The target was a NUDIX hydrolase from Heliorestis, possibly a single domain of the protein: MFRHRMRAAAILVNAQKQVLLIHHRHPRRQYHWLSPPGGGVEKGETIFEAAEREMLEECNLHCKAQKLLYVVEWLDEVRKIHHLELYIQVQYLAGTLQKGRDPEVDEKDQMIFDCFFMTEKEIRAAILPVYPTILRNQFWQDYERNFQNHQVYLGREVEEL

The starting design was a 74-residue minibinder: MSEREEYLRLVLEIIKAAREHDPNMSKEEAIHLVVILLSIAGFSAEELESYFEILSEFFDEEDIEEILRELREQ

In silico complex, binder last:
């Protein structure tokens, strides 16, 4: 039986039309990917508060959550977890981009390898997988329309390993 | 509180917060998202009826009937 987990992720687009992405690495599997900052929703917080907290923790940025943009699901067959990932639009308030680090974990075991802003062109050309996959296409049309009348539920993502 | 009740409450709180953050989200869109998130977790209309008091904290009876109707169609 699959357990359900909710994760909040923050979508931040700067004035140069670049989206903030984390370069993640799996410490054991030599697997790398790009995705927005995010993590599990903690007890007592909303997904909007979780997105704000993760931005501070992972990127050293203070942000204000604006609205829910997308809902994506994916399955972790190994751990039997059905993940629901909720992408939250955020607005920059303060701070200087700085990659987060868990001080209790050796550098080789850090999941966050780097963080940076990327343009649509750079994302489309990226060799690493980029999640959610909408960032390579429809996202930019939705962004230009200020996310009015866009499709919120995107269905299931398939992880390529 | 059961894991099912916790999940239901989280879904309802998420959609309530989404409506508060986005004045353009219609009630119909909110209901649709609730139905999707509950369907993903395998809620049946019968199971959801057992949580009527919780649903009433967030929706009126007409909206609850619409949620149940849409869930049966999933």
């Amino acid at each position: 039986m699959f357990r359900h987990r909710m994760r909040a992720a923050a979508i931040l687009v700067n004035a140069q039309k670049q989206v903030l992405l984390i370069h993640h690495r799996h410490p054991r599997r030599q697997y790398h990917w790009l995705s927005p900052p995010g993590g599990g929703v903690e007890k007592g917080e909303t997904i909007f508060e979780a997105a704000e907290r993760e931005m501070l923790e992972e990127c050293n940025l203070h942000c204000k959550a604006q609205k829910l943009l997308y809902v994506v699901e994916w399955l972790d067959e190994v751990r039997k977890i059905h993940h629901l990932e909720l992408y939250i639009q955020v607005q920059y308030l303060a701070g200087t981009l700085q990659k987060g680090r868990d001080p209790e974990v050796d550098e080789k075991d850090q999941m966050i390898f780097d963080c940076f802003f990327m343009t649509e062109k750079e994302i489309r050309a990226a060799i690493l997988p980029v999640y959610p996959t909408i960032l390579r296409n429809q996202f930019w049309q939705d962004y230009e329309r200020n996310f009015q009348n866009h499709q919120v539920y995107l269905g299931r993502e398939v992880e390529e390993l | 509180m059961s894991e099912r009740e916790e999940y239901l409450r989280l879904v309802l709180e998420i959609i309530k917060a989404a409506r508060e953050h986005d004045p353009n989200m219609s009630k119909e869109e909110a209901i649709h998202l609730v139905v999707i998130l509950l369907s993903i977790a395998g809620f049946s209309a019968e199971e959801l009826e057992s949580y009527f008091e919780i649903l009433s904290e967030f929706f009126d009876e007409e909206d609850i009937e619409e949620i149940l109707r849409e869930l049966r169609e999933q």

The site lay largely on the target's strands, with hydrophobic side chains such as M6, L68 and L84 among the polar H4, E73 and H82. It extended to I47 and F48 on a helix and to V152 and Y153 on a loop. The binder's first helix placed Y7, L10 and I14 against target H4, M6 and I47, while A17, A18, H21 and the following loop residue D22 met target F48 and Q66 to L68. On its second helix, L33 and I36 lay against target V152 and Y153, L37 against L84, I40 against E73, H82 and L84, and A41 against H4. All structures and outcomes described here were computed, and none was tested by experiment.

L37I, in the binder's second helix, appeared beneficial to predicted binding. The leucine had rested on target L84, whereas the isoleucine met target Y153 and the binder shifted on the site. Binder E3 gained a hydrogen bond to the backbone of target F2, and binder E6 gained one to target H4, although binder I14 left target I47. The two side chains are equally large and hydrophobic, so the benefit probably came from the fit of a chain that branches closer to the backbone. L37I was carried forward.

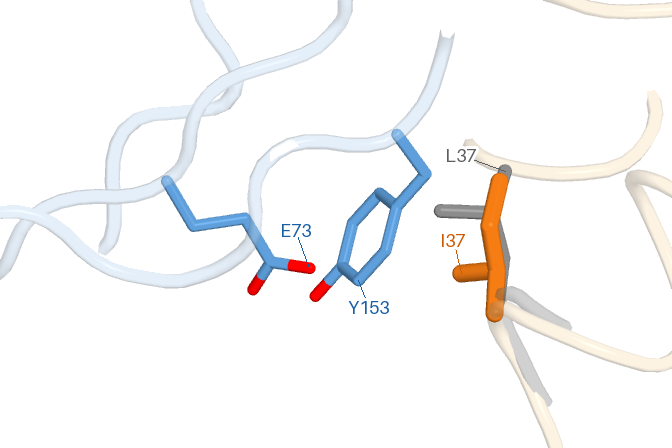
L37I near target E73 and Y153, with the old binder laid onto the new pose; in the close-ups the old side chain is gray, the new one orange and target residues blue. Dashes in these pictures mark polar contacts in a single prediction; the description keeps to bonds found in a majority of the models.

In models of the complex, the Y7F variant bound far less favorably than the best design so far, and it could not be placed with confidence. In the binder's first helix, Y7 had lain against target H4, E73, H82 and L84 and formed a hydrogen bond to E73. Phenylalanine keeps the ring but lacks the hydroxyl, which suggested that this bond helped to fix the pose.

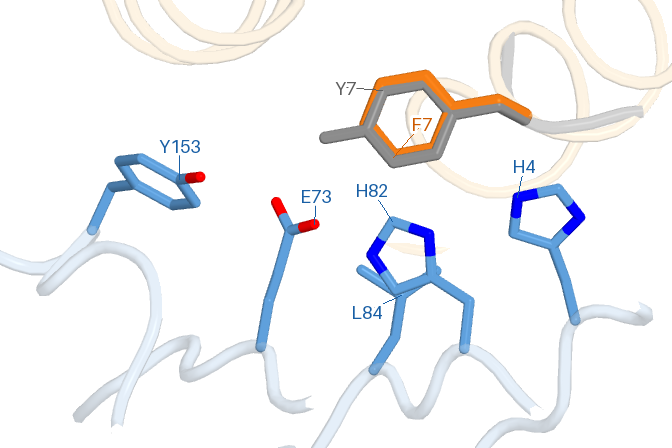
Y7F laid onto the earlier design's pose, with target H4, E73, H82, L84 and Y153.

It seemed that A41F, in the second helix, was unfavorable to predicted binding. The alanine had no consistent target contact in this pose, and the phenylalanine reached target H4 and M6. The binder moved, gaining contacts with target I47, Q66 and E73 but losing the hydrogen bonds made by its own E3 and E6. The ring may have found room only by displacing the binder.

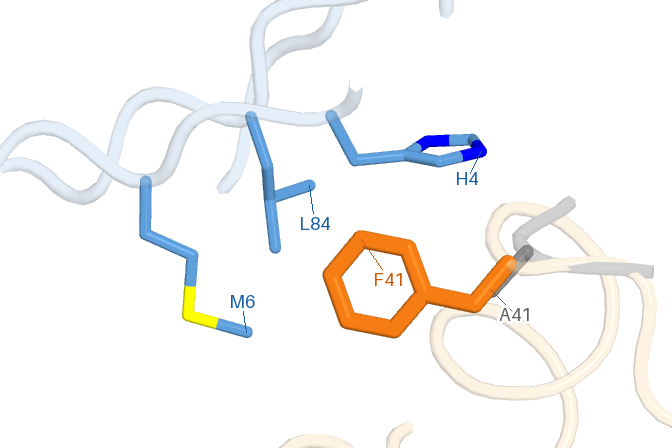
A41F with target H4, M6 and L84, the old binder laid onto the new pose.

F43Y, in the loop after the binder's second helix, appeared detrimental in the prediction. Neither residue made lasting contact with the target, although binder I14 lost touch with target L84. The added hydroxyl may have disturbed the binder's own packing, but the contacts gave no clear explanation.

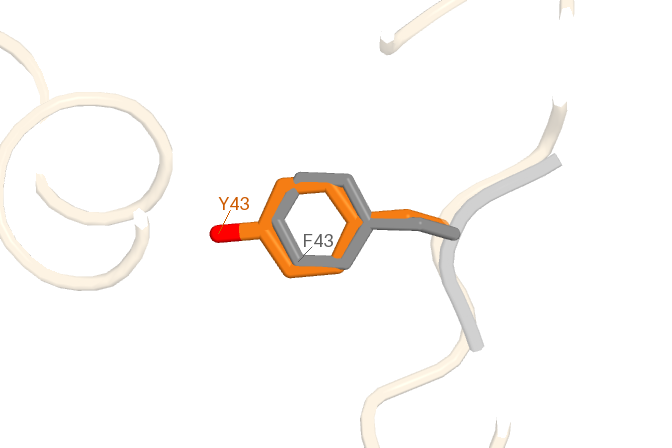
F43Y, with no target residue close enough to be drawn.

The Y7N variant was predicted to bind far less favorably than the best design so far, and its position on the target was uncertain. Asparagine can form hydrogen bonds, but it is much shorter than tyrosine and has no ring to lay against target H4, H82 and L84. Together with Y7F, this suggested that the pose needed both the ring and a hydroxyl able to reach target E73.

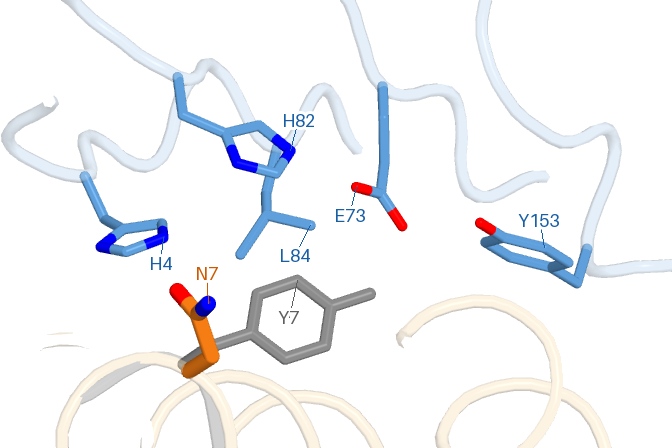
Y7N laid onto the earlier design's pose, with target H4, E73, H82, L84 and Y153.

E6L, in the first helix, seemed unfavorable to modelled binding. Leucine kept the glutamate's contact with target H4 but could not make its hydrogen bond. Binder E3 bonded to H4 instead and gave up the backbone of target F2, while binder A17 gained contact with target I47. A polar partner apparently suited this histidine better than a purely hydrophobic one.

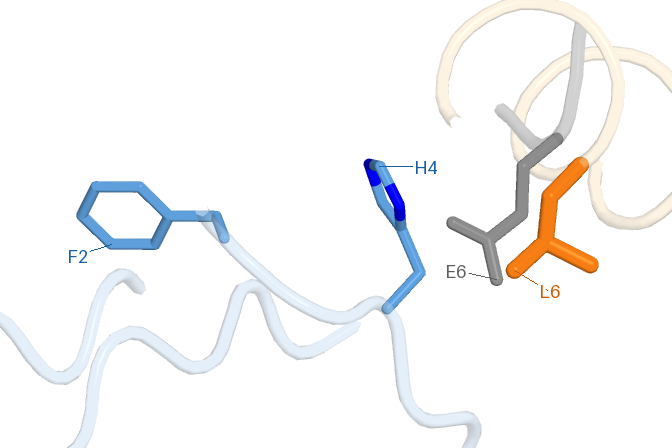
E6L beside target F2 and H4.

I37F appeared detrimental to predicted binding. The phenylalanine left target Y153 for the hydrophobic strand residues V71, L84 and L86. The pose shifted and, despite new contacts by binder I14 and I40, the hydrogen bonds from binder E3 and E6 were lost. As with A41F, a bulky ring on the second helix seemed to cost more elsewhere than it gained locally.

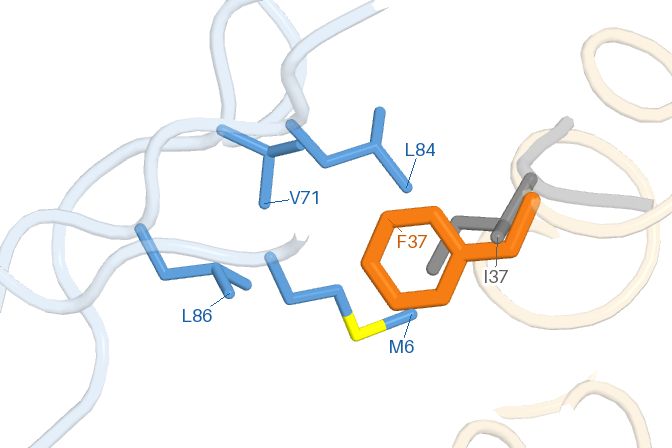
I37F with target M6, V71, L84 and L86, the old binder laid onto the new pose.

In the modelled complex, the L10M variant bound less favorably than the best design so far. At this first-helix position, methionine touched the same target residues as leucine, namely H4, M6 and L84, so the contacts did not account for the difference. The more flexible, unbranched chain may have filled the space less snugly.

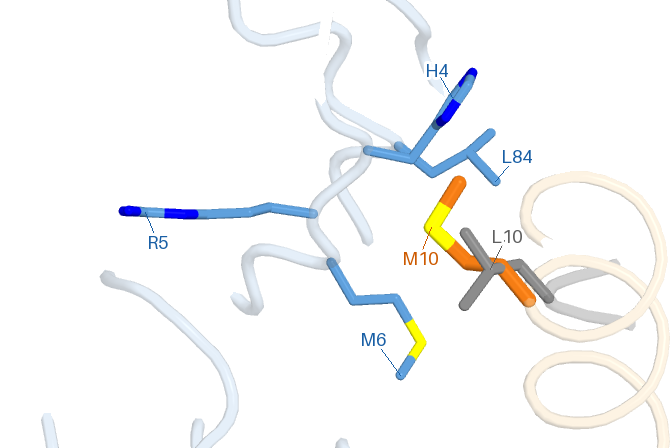
L10M among target H4, R5, M6 and L84.

It seemed that L10A was highly unfavorable to predicted binding, and no reliable pose emerged. Alanine removes most of the side chain that had covered target H4, M6 and L84. The interface probably depended on that hydrophobic bulk.

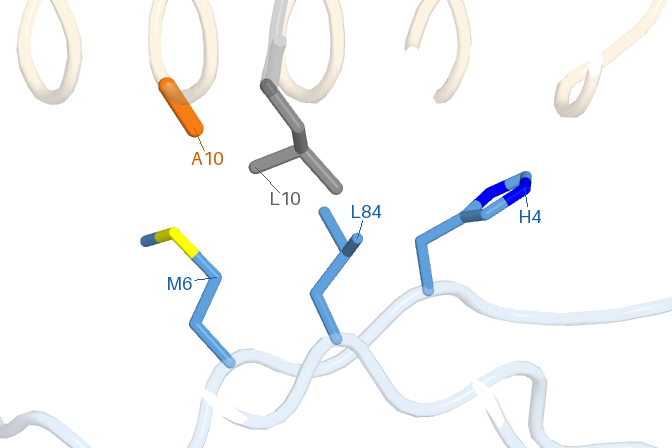
L10A with target H4, M6 and L84.

I14A, one turn further along the first helix, appeared strongly beneficial to predicted binding. The isoleucine had contacted target M6, L84 and L86, whereas the alanine sat against M6 and I47 in a shifted pose. Binder Y7 now reached target R5, binder L10 reached V41, and binder I37 took up contact with L84. The hydrogen bonds from binder E3 and E6 disappeared, so they were not essential to a favorable model. The smaller side chain probably let the helix settle more closely into the site. I14A was kept alongside L37I.

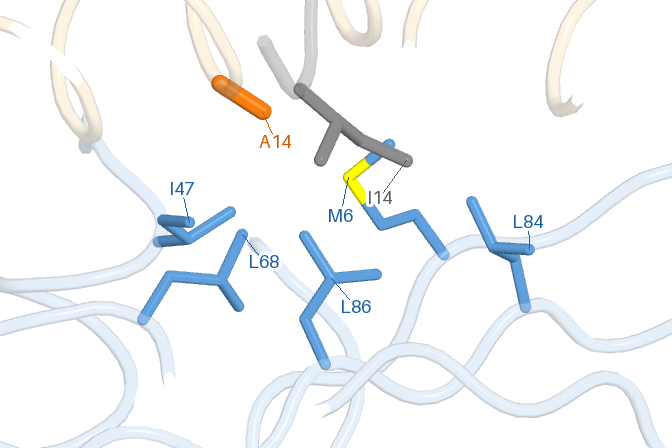
I14A with target M6, I47, L68, L84 and L86.

The H21R variant, altered at the end of the first helix, was computed to bind more favorably than the best design so far. Arginine preserved the histidine's contact with target F48 and added a hydrogen bond to the backbone of target A65. Its length presumably allowed both, and the gain apparently outweighed any repulsion from the nearby positive charge of target K64. H21R joined the retained substitutions.

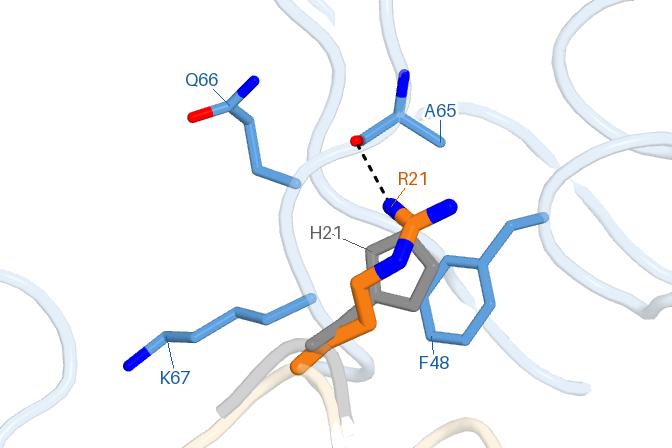
H21R with target F48, A65, Q66 and K67.

A41F, now placed in the design carrying L37I, I14A and H21R, seemed highly unfavorable to predicted binding. Here the alanine already touched target H4, and the phenylalanine found no further partner. Binder Y7 traded its packing against H4 for a hydrogen bond to that residue's backbone, and binder R21 gained contact with target Q66 and K67. However, binder L10 lost target V41 and binder A14 lost target M6. The ring probably pried the first helix away from its hydrophobic partners.

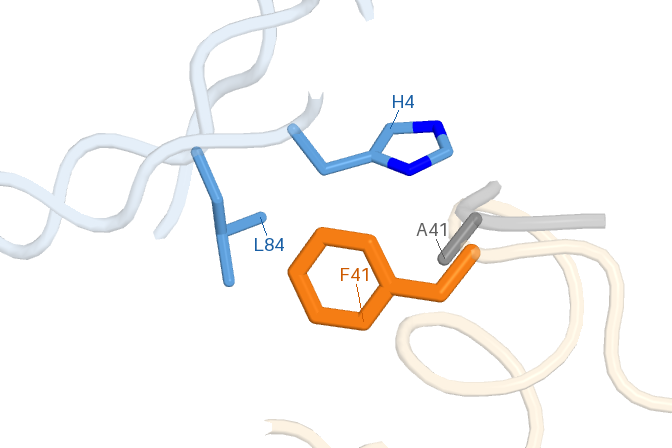
A41F beside target H4 and L84.

I36V, in the second helix, appeared detrimental to computed binding. Both side chains lay against target Y153, and no other contact changed. Valine is one carbon smaller and may have covered less of the aromatic ring.

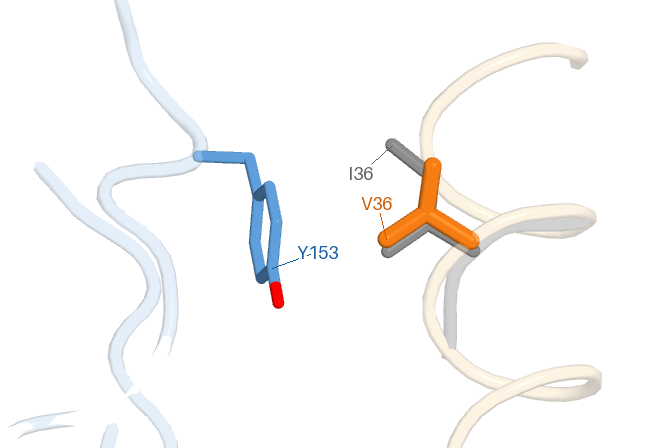
I36V beside target Y153.

In models of the complex, the V34A variant bound far less favorably than the best design so far. Neither residue at this second-helix position contacted the target consistently. Even so, binder D22, L33 and A41 lost their respective contacts with target K67, V152 and H4, while binder I40 gained contact with L84 and a backbone hydrogen bond to H4. The valine may have supported the internal packing that held the binder's helices in place.

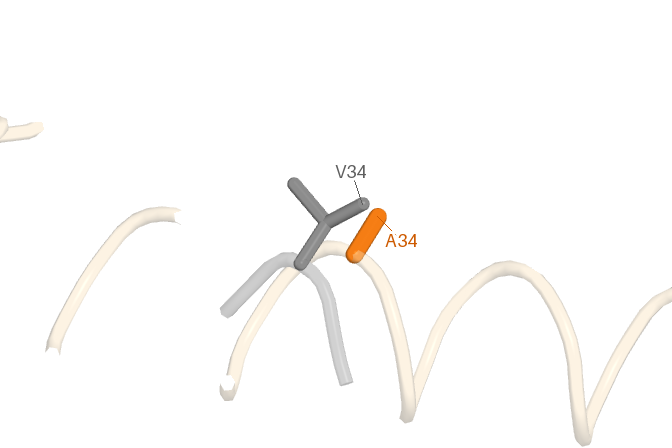
V34A, with no target residue close enough to be drawn.

It seemed that L10Y was strongly unfavorable to predicted binding. Tyrosine kept the leucine's contacts with target M6 and V41, reached I47, and formed hydrogen bonds to the backbone of target E45 and I47. Binder D22 also gained a salt bridge with target K67, and binder I40 a backbone hydrogen bond to target H4, but binder A14 lost target M6. The added interactions made the size of the penalty hard to explain, though the large ring may have prevented close seating of the helix.

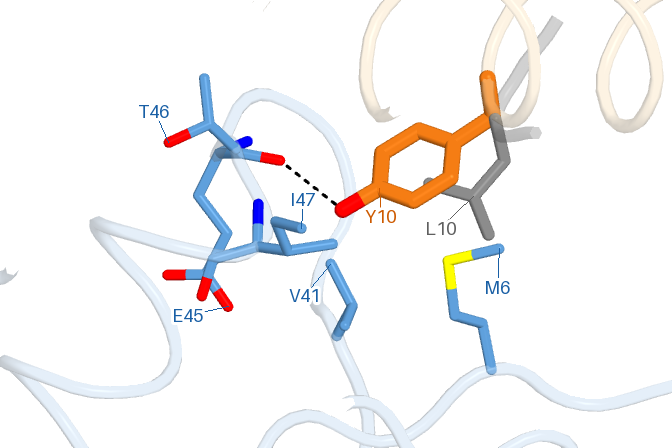
L10Y with target M6, V41, E45, T46 and I47.

N24P, in the loop between the binder's first two helices, appeared highly detrimental in the prediction and left the placement of the binder in doubt. The asparagine had only grazed target Q148, so the loss of that contact was an unlikely cause. Proline restricts the backbone and lacks an amide hydrogen, and it may have distorted the turn that oriented the helices.

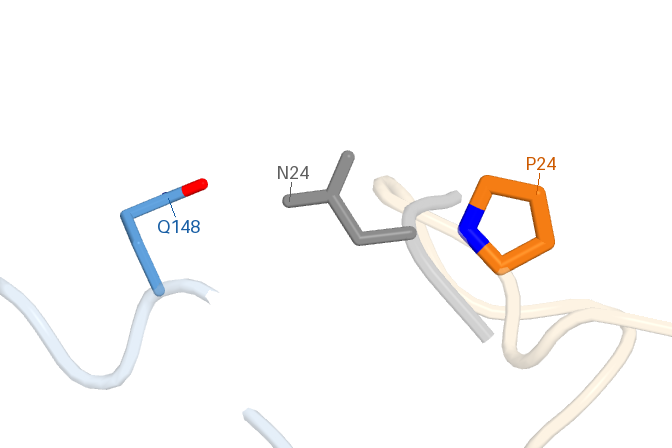
N24P laid onto the earlier design's pose, with target Q148.

The best design overall carried L37I, I14A and H21R. It was predicted to bind far more favorably than the starting design, with a confidently modelled interface, and had this sequence: MSEREEYLRLVLEAIKAARERDPNMSKEEAIHLVVIILSIAGFSAEELESYFEILSEFFDEEDIEEILRELREQ

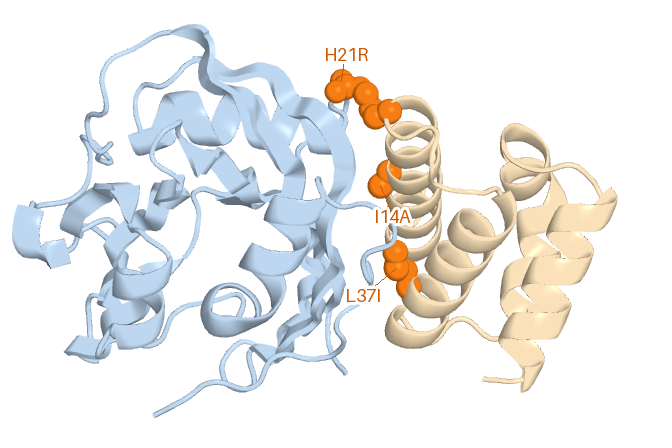
The whole final complex, with the target pale blue, the binder pale orange and the side chains that differ from the start as orange spheres.

The predictions favored a binder whose first helix combined side chains of carefully matched size. Leucine at position 10, against target M6 and V41, did better than the smaller, more flexible or aromatic residues tried, whereas position 14 did best with a small alanine against target M6 and I47. Tyrosine was preferred at position 7, although it was tested only in an earlier pose and finally lay against target H4 and R5. At position 21, a long arginine could both rest on target F48 and bond to the backbone of A65. Binder A17, A18 and D22 completed that end of the interface at target F48, L68 and K67.

On the second helix, the models favored isoleucine at positions 36 and 37, against target Y153 and L84, and alanine at position 41 beside target H4. The unvaried L33 and I40 added hydrophobic contact, the former with target V152 and the latter with E73, H82 and Y153. The predictions argued against aromatic bulk at binder positions 10, 37 and 41, even when it added contacts. They also favored keeping binder V34, F43 and N24, which made little or no contact with the target but probably maintained the shape presented to it.